Side-chain swaps in a minibinder against a thioredoxin family protein

The target was a thioredoxin family protein from Neorhodopirellula lusitana.

Target sequence: MKSSTTIRFTTALLFAITIATSTVQAEIPWQRSPERTLQSARQSGKPIVVFVTTQWCHYCQKMKKQTWSDGQVQATISRDFEPLMLDGDKDQQIVKQLGIRGYPATLVYDSHGSFLAMKSGFMTPEVATNWLSATRRR

Starting binder: QNGYADAYSPKGQIFRRLFYATKDALKNGELKNNPELLEAAKEAMAEYADDMSPEEFDEFFDDLVEEALA

Co-folded model of the target and the binder:
């Protein structure tokens, strides 16, 4: 009885290709702890992107649905940033320290926690990609 | 400036309060069999939703109801 080595290699190749293609798109892994995010940034050398939102903010929901779900934005953040999400109603103490007056707000800090930039209001995926890339080069 | 909700404006604070009051009433079952009260809550919020088109506000309110009852 002959067992074909060719059949086993073909099956393994198809399985490997399927696994590789499923890893292209990943949601932004928003952290909720400023302290853990800063620790991650110090270790990776990456700047921190902070998204400040609330549940009642229409443009915050629109930005989550359109901008943070966009594949190019997701790739940009995954490559170059440590992502932190704060809620203006749940995280009032830290959000007040950020000096923002409304939502959405997107802030960038360097890997040591020093402020680099802020953008108030909604950003389309293209605007967000360009803005994030520009802050990276600072 | 692109879409932005002012957390400190009187209008923004009223919208915030109406949002959480409506969400809590939905979660507590206070609006389940009272379509007139639910519609009144929606109309009250709509008065403070100037940054949304009627269609955008309808979707926002439907999402609120769906999330609260989930």
């Amino acid at each position: 009885m002959k067992s074909s080595t060719t059949i086993r290699f073909t099956t393994a190749l198809l399985f490997a290709i399927t696994i590789a293609t499923s890893t292209v798109q990943a949601e932004i892994p928003w952290q909720r702890s400023p302290e853990r995010t800063l620790q991650s940034a110090r270790q990776s050398g990456k700047p921190i992107v902070v998204f400040v939102t609330t549940q009642w903010c229409h443009y915050c929901q629109k930005m989550k649905k359109q901008t943070w779900s966009d594949g190019q934005v997701q790739a940009t953040i995954s490559r170059d940033f440590e992502p932190l999400m704060l809620d203006g109603d749940k995280d009032q103490q830290i959000v007040k320290q950020l000096g923002i007056r409304g939502y959405p707000a997107t802030l960038v800090y360097d890997s040591h926690g020093s402020f680099l930039a802020m953008k108030s209001g909604f950003m389309t995926p293209e605007v967000a990609t360009n803005w994030l890339s520009a802050t990276r080069r600072r | 400036q692109n879409g932005y909700a002012d957390a400190y404006s009187p209008k923004g604070q009223i919208f915030r309060r109406l949002f959480y009051a409506t969400k809590d009433a939905l979660k507590n079952g206070e609006l389940k069999n009272n379509p007139e009260l639910l519609e009144a809550a929606k109309e009250a919020m709509a008065e403070y939703a100037d940054d949304m088109s009627p269609e955008e506000f309808d979707e926002f309110f439907d999402d609120l109801v769906e999330e609260a009852l989930a």

Every structure and binding effect described here was computed rather than measured.

The first candidate swapped the binder's tyrosine 4 to histidine and phenylalanine 19 to leucine. Tyr4 had hydrogen-bonded to the backbone of target Gly102 and lain against Ser120 and Gly121, while Phe19 rested on target Gln55 and Trp56. This sequence was predicted to bind far more loosely. It had no reliable pose, so the contacts could not say which swap was responsible.

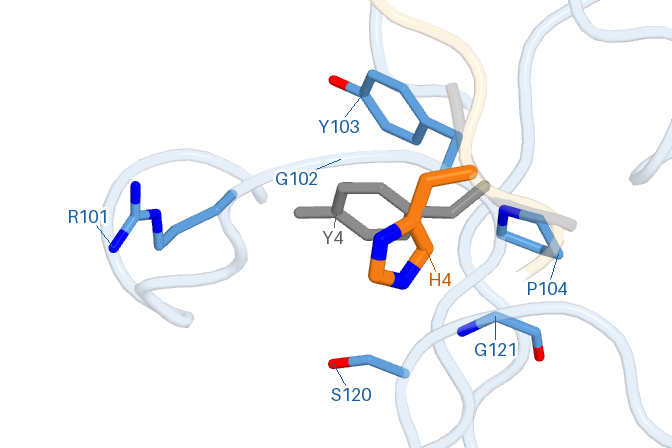
Tyrosine 4 to histidine near target Gly102, Ser120 and Gly121, with the old side chain gray, the new one orange and target residues blue. Throughout, dashed lines are the polar contacts of just the one model drawn; some don't hold up in repeat predictions, and the text doesn't count them.

Again from the starting binder, tyrosine 4 went to glutamine and aspartate 6, which grazed target Trp56, Arg101 and Gly102, to glycine. Here's what the pair did: it left predicted affinity about unchanged. Gln4 only brushed the target and Gly6 made no lasting contact, suggesting that neither original side chain was essential.

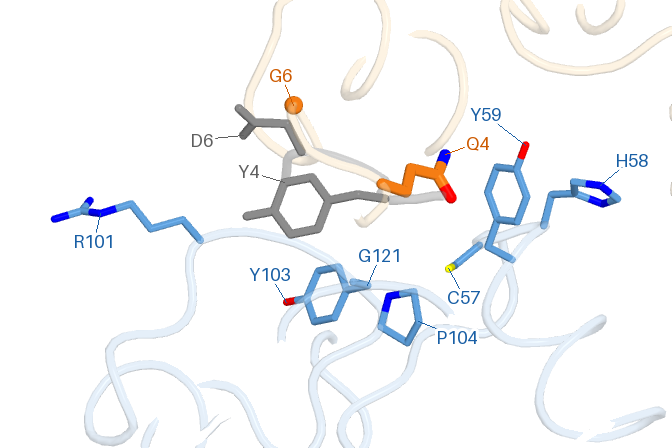
Tyrosine 4 to glutamine and aspartate 6 to glycine, near target Arg101, Tyr103 and Gly121.

Next came tyrosine 20 to leucine. The tyrosine had packed against target Gln55, Trp56 and Asp89 and hydrogen-bonded to Asp89. When evaluated, the swap hurt predicted binding. Leu20 kept no steady contact, probably because it lacked both the ring's reach and its hydroxyl.

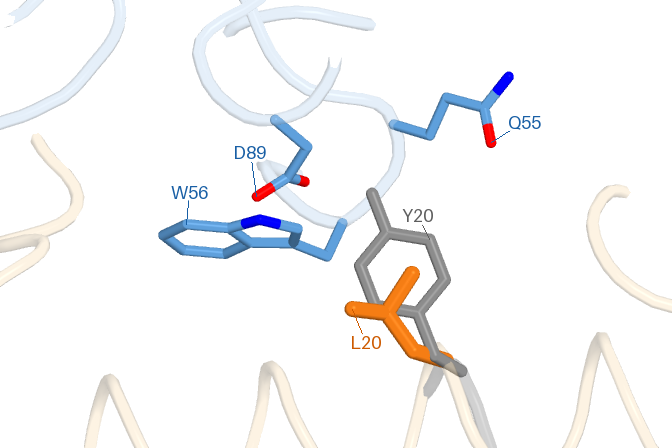
Tyrosine 20 to leucine beside target Gln55, Trp56 and Asp89.

Alanine 7 to proline was paired with methionine 52 to alanine. Ala7 had touched target Tyr103 and made a backbone hydrogen bond with Arg101, and Met52 had leaned on target His58. Modelled engagement intensified, and this became the running best. Pro7 gave up the hydrogen bond but packed against Trp56, Gly102 and Tyr103, while Ala52 still reached His58. Proline may have stiffened the loop and suited the aromatic surface, though neither swap was tested alone.

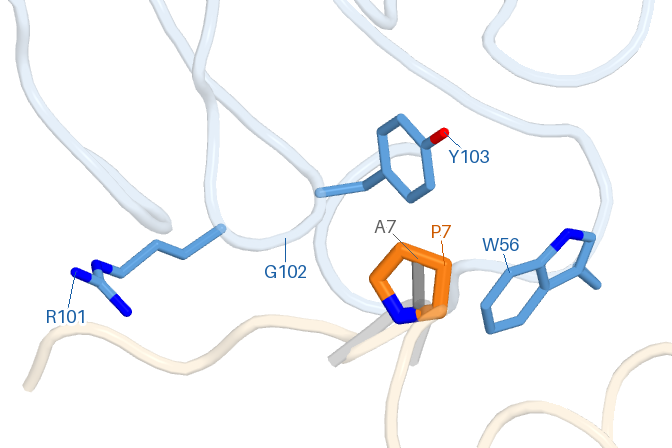
Alanine 7 to proline among target Trp56, Arg101, Gly102 and Tyr103.

On that background, arginine 16 went to phenylalanine. The arginine had lain against target Trp56 and formed a salt bridge with Asp89. According to the prediction, this likely diminished binding a great deal. Phe16 still packed on Trp56, so the lost charge pairing was the likeliest cause.

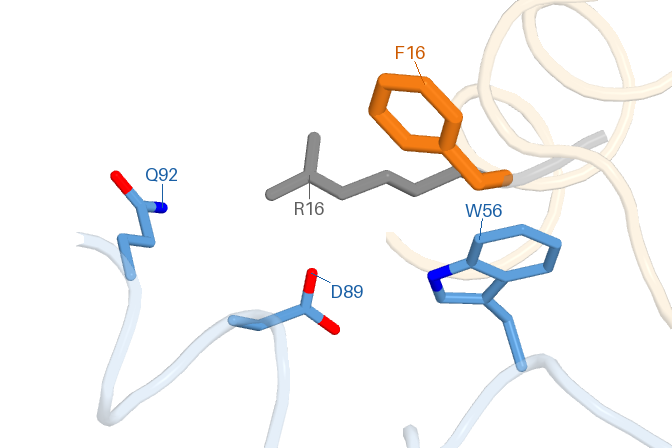
Arginine 16 to phenylalanine near target Trp56 and Asp89.

Another candidate combined alanine 5 to valine with lysine 27 to glutamate. Ala5 had touched target Trp56 and Cys57 and hydrogen-bonded to Tyr103 backbone to backbone; Lys27 had no steady target contact. The sequence was predicted to bind more tightly and became the running best. Val5 kept alanine's contacts and added packing on Tyr103, while Glu27 stayed off the interface. A better hydrophobic fit was a plausible reason, but the charge reversal could also have contributed.

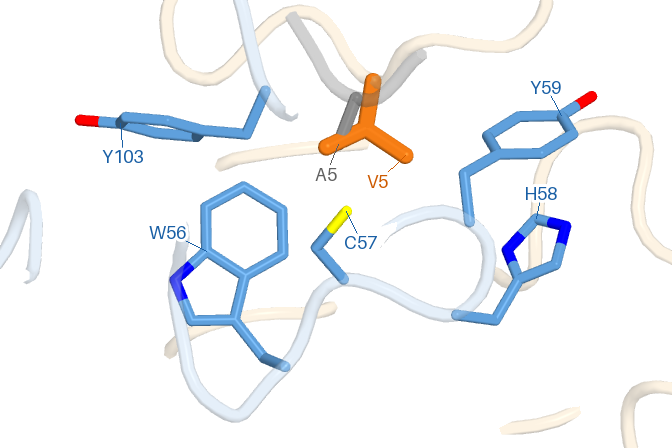
Alanine 5 to valine among target Trp56, Cys57 and Tyr103.

Then proline 7, resting on target Trp56 and Tyr103, went to serine, and phenylalanine 19, on Gln55 and Trp56, to histidine. Together they lowered predicted affinity. Both new residues kept those neighbors and added hydrogen bonds, Ser7 to the backbone of Arg101 and His19 to that of Gln55. The bonds may not have repaid the cost of burying polar groups or loosening the loop.

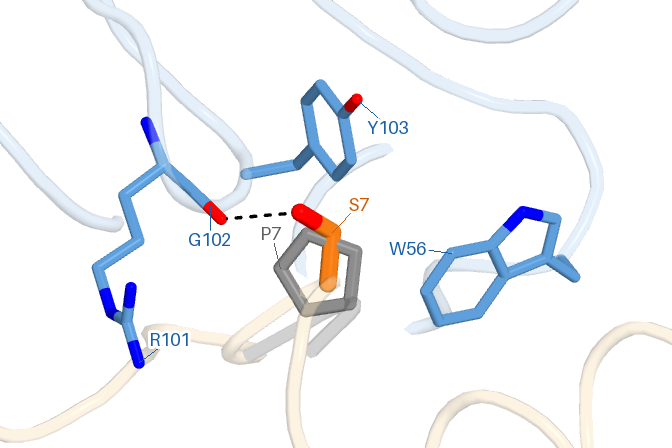
Proline 7 to serine near target Trp56, Arg101 and Tyr103.

Valine 5, nestled against target Trp56, Cys57 and Tyr103, was swapped to tyrosine. This hurt computed binding badly. Tyr5 retained the backbone hydrogen bond and the Trp56 contact but no longer packed on Cys57 or Tyr103. The ring was probably too large for the space valine filled.

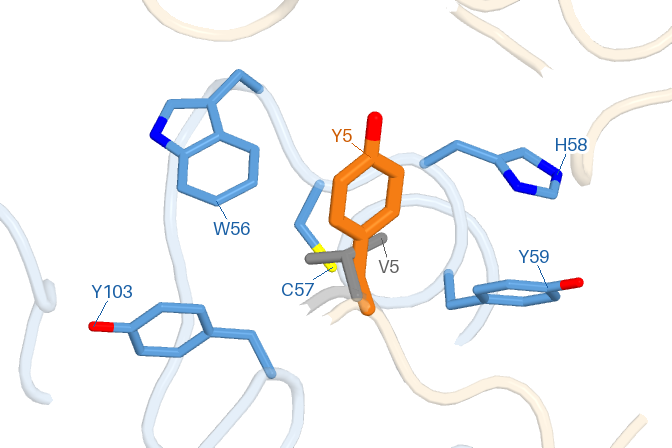
Valine 5 to tyrosine beside target Trp56, Cys57 and Tyr103.

Tyrosine 4 to arginine came with aspartate 51 to glutamate. Tyr4 had lain on target Gly102 and Gly121, and Asp51 had packed and hydrogen-bonded with target Tyr59. Predicted engagement stayed about the same. Arg4 hydrogen-bonded to Ser120 but sat near the like charge of target Arg101, effects that may have cancelled. Glu51 still held Tyr59, hydrogen-bonding through its backbone.

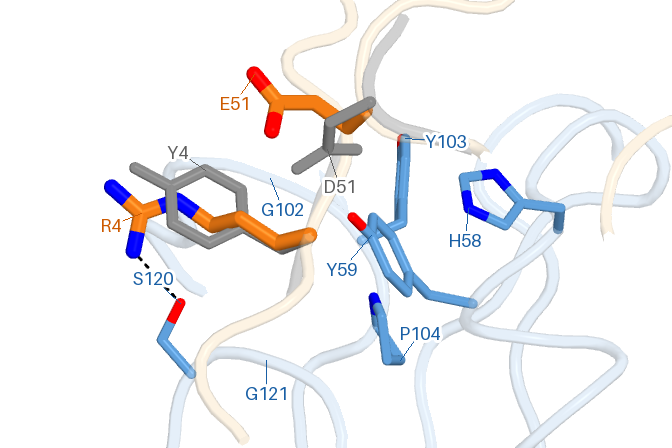
Tyrosine 4 to arginine and aspartate 51 to glutamate, near target Tyr59, Gly102 and Ser120.

The next swaps were phenylalanine 19 to tryptophan and phenylalanine 60 to arginine. Phe19 had covered target Gln55 and Trp56, and Phe60 had packed on Trp56, His58 and Gln61. By the model's account, they likely weakened binding severely. Trp19 kept the same partners, whereas Arg60 packed only on His58 and hydrogen-bonded to the Trp56 backbone. Replacing a nonpolar ring with a charge looked costly, although crowding by Trp19 could not be excluded.

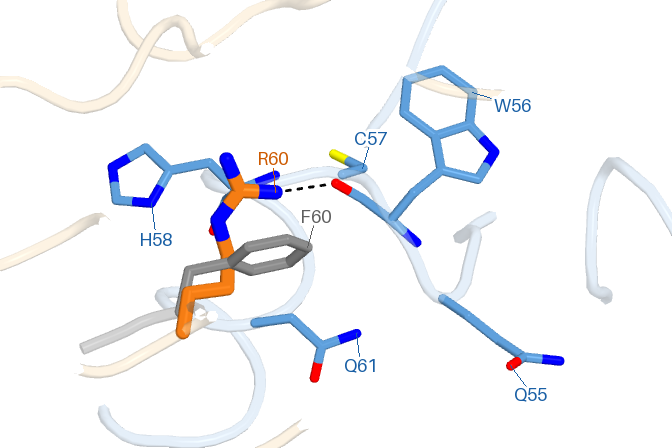
Phenylalanine 60 to arginine near target Trp56, His58 and Gln61.

Phenylalanine 15, which packed on target Trp56, went to isoleucine, and the binder's glutamate 56, salt-bridged to target Lys62, went to leucine. The resulting sequence was expected to bind more loosely. Ile15 still touched Trp56, and Leu56 packed on target His58, Tyr59 and Lys62. That added packing apparently failed to make up for losing the salt bridge, the aromatic ring, or both.

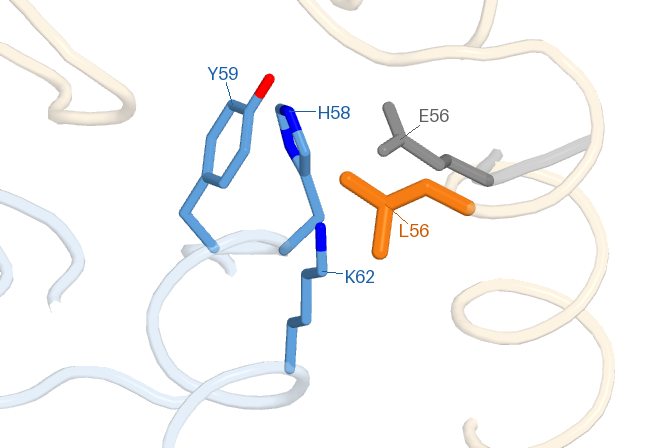
Binder glutamate 56 to leucine beside target His58, Tyr59 and Lys62.

Glycine 12, which only skimmed target Trp56, was swapped to serine. This raised predicted affinity, and the candidate became the running best. Ser12 packed against Trp56, so its small side chain probably filled a gap. It may also have steadied the first helix, since glycine is a poor helix former.

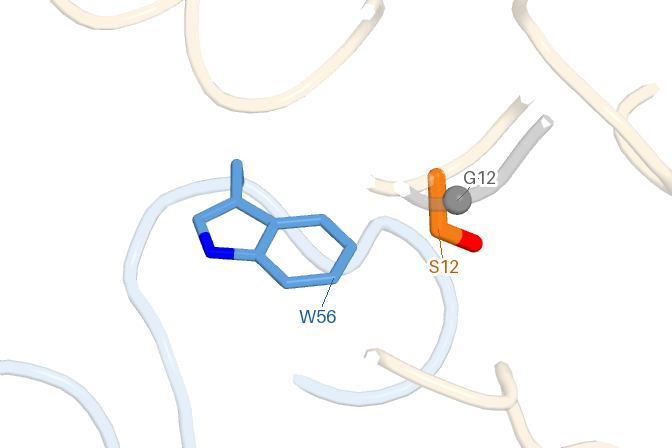
Glycine 12 to serine beside target Trp56.

Tyrosine 4, now resting on target Gly102, went to aspartate, and alanine 52, on target His58, went to glutamate. In the calculations, the pair hurt binding. Asp4 made only glancing contacts, and Glu52 stayed on His58, but the neighboring Asp51 lost its hold on target Tyr59. Since another candidate had tolerated weak contact at position 4, the added negative charges or the disturbance around Asp51 may have mattered more.

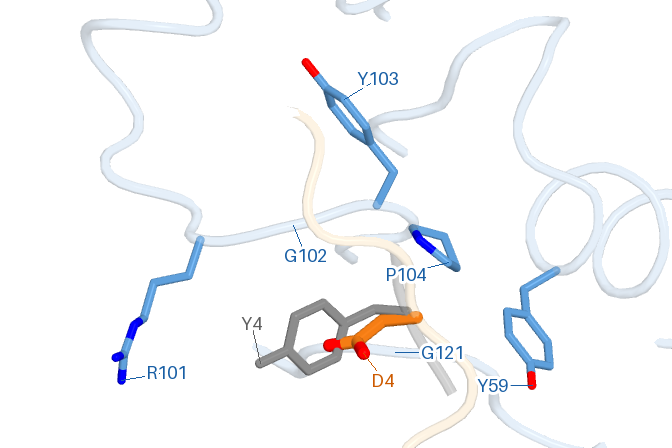
Tyrosine 4 to aspartate near target Tyr59, Gly102, Tyr103 and Gly121.

Glycine 3 to phenylalanine was combined with the binder's glutamate 59 to lysine. Gly3 had made a backbone hydrogen bond with target Phe122, and Glu59 a salt bridge with target Lys65. Modelled engagement persisted roughly unchanged. Phe3 kept the bond and packed on target Tyr59 and Phe122, while Lys59 put a positive charge near Lys65. A gain in packing may have been offset by repulsion.

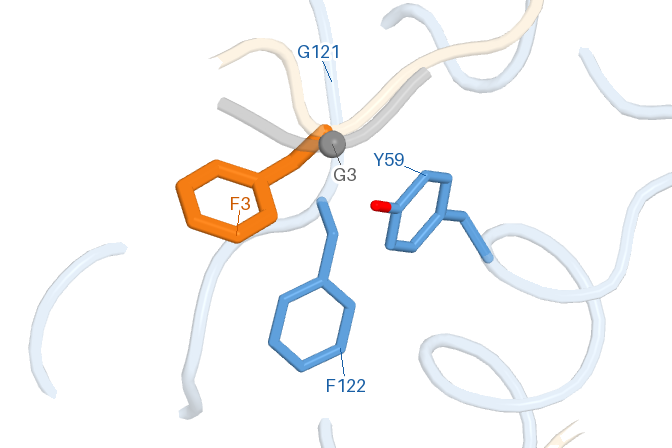
Glycine 3 to phenylalanine near target Tyr59 and Phe122.

Tyrosine 4, on target Gly102, was swapped to methionine, along with phenylalanine 60, on target Trp56, His58 and Gln61, to leucine. Going by the prediction, this likely had little effect on binding. Met4 spread across Arg101, Gly102 and Tyr103, and Leu60 kept only Trp56. The binder also lost Asp51's contacts with Tyr59 and Glu56's salt bridge, so those seemed dispensable here. Leucine may have preserved the nonpolar cover that arginine had not.

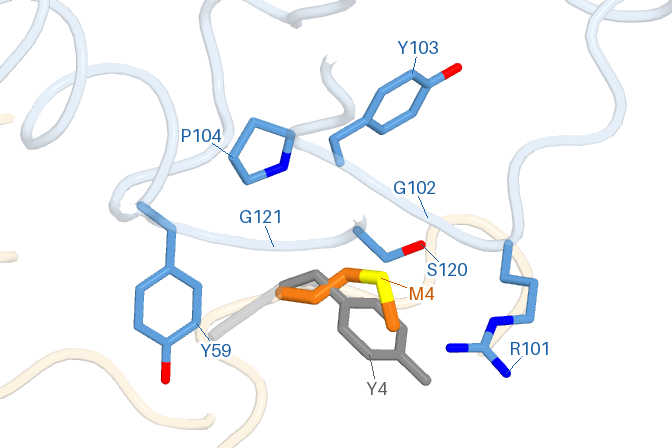
Tyrosine 4 to methionine along target Arg101, Gly102 and Tyr103.

Valine 5 to tryptophan was tried with phenylalanine 15 to tyrosine. Val5 had packed on target Trp56, Cys57, Tyr59 and Tyr103, and Phe15 on Trp56. The sequence was predicted to bind much more loosely. Trp5 gained a hydrogen bond to target His58 but stopped packing on Tyr103. Tyr15 stayed on Trp56, while the binder's Ser12 lost touch with it. As with tyrosine at position 5, excess bulk was the likely problem, though the hydroxyl of Tyr15 may have shared the blame.

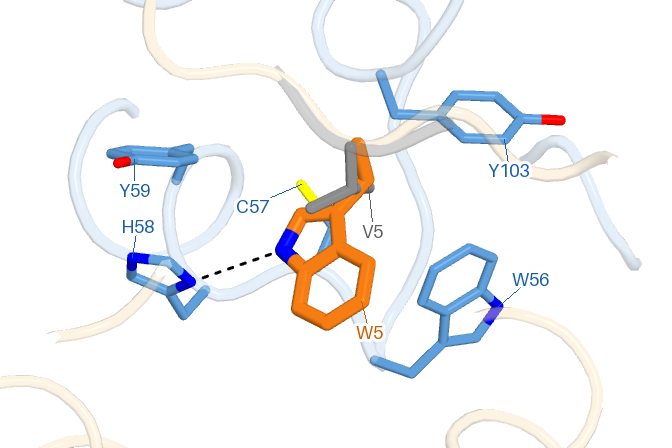
Valine 5 to tryptophan among target Trp56, Cys57, His58, Tyr59 and Tyr103.

The best design overall was the candidate that introduced Ser12, which also carried Val5, Pro7, Glu27 and Ala52. It was predicted to bind far better than the starting binder, with a confidently modelled interface.

Final binder: QNGYVDPYSPKSQIFRRLFYATKDALENGELKNNPELLEAAKEAMAEYADDASPEEFDEFFDDLVEEALA

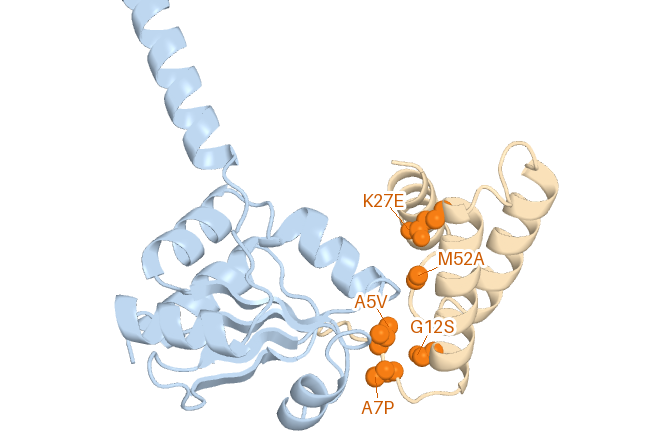
The final complex, with the target pale blue, the binder pale orange and the side chains that differ from the start as orange spheres.

The predictions favored a binder that closely surrounded target Trp56. That meant compact residues at binder positions 5, 7 and 12 (valine, proline and serine), phenylalanines at 15 and 19, and a nonpolar side chain at 60, although the evidence for 7, 15, 19 and 60 came only from paired swaps. Target Asp89 was best served by a positive charge from Arg16 and a hydrogen bond from Tyr20. Backbone bonds from binder positions 3 and 5 held target Phe122 and Tyr103, and acidic residues at 56, 59 and 63 met target Lys62 and Lys65. Position 4 accepted glutamine, arginine or methionine in paired swaps.

The predictions argued most clearly against large rings at position 5 and against removing either partner of Asp89. More tentatively, they disfavored a charge at 60, extra acidic residues at 4 and 52, and trading nonpolar packing around Trp56 for hydrogen bonds.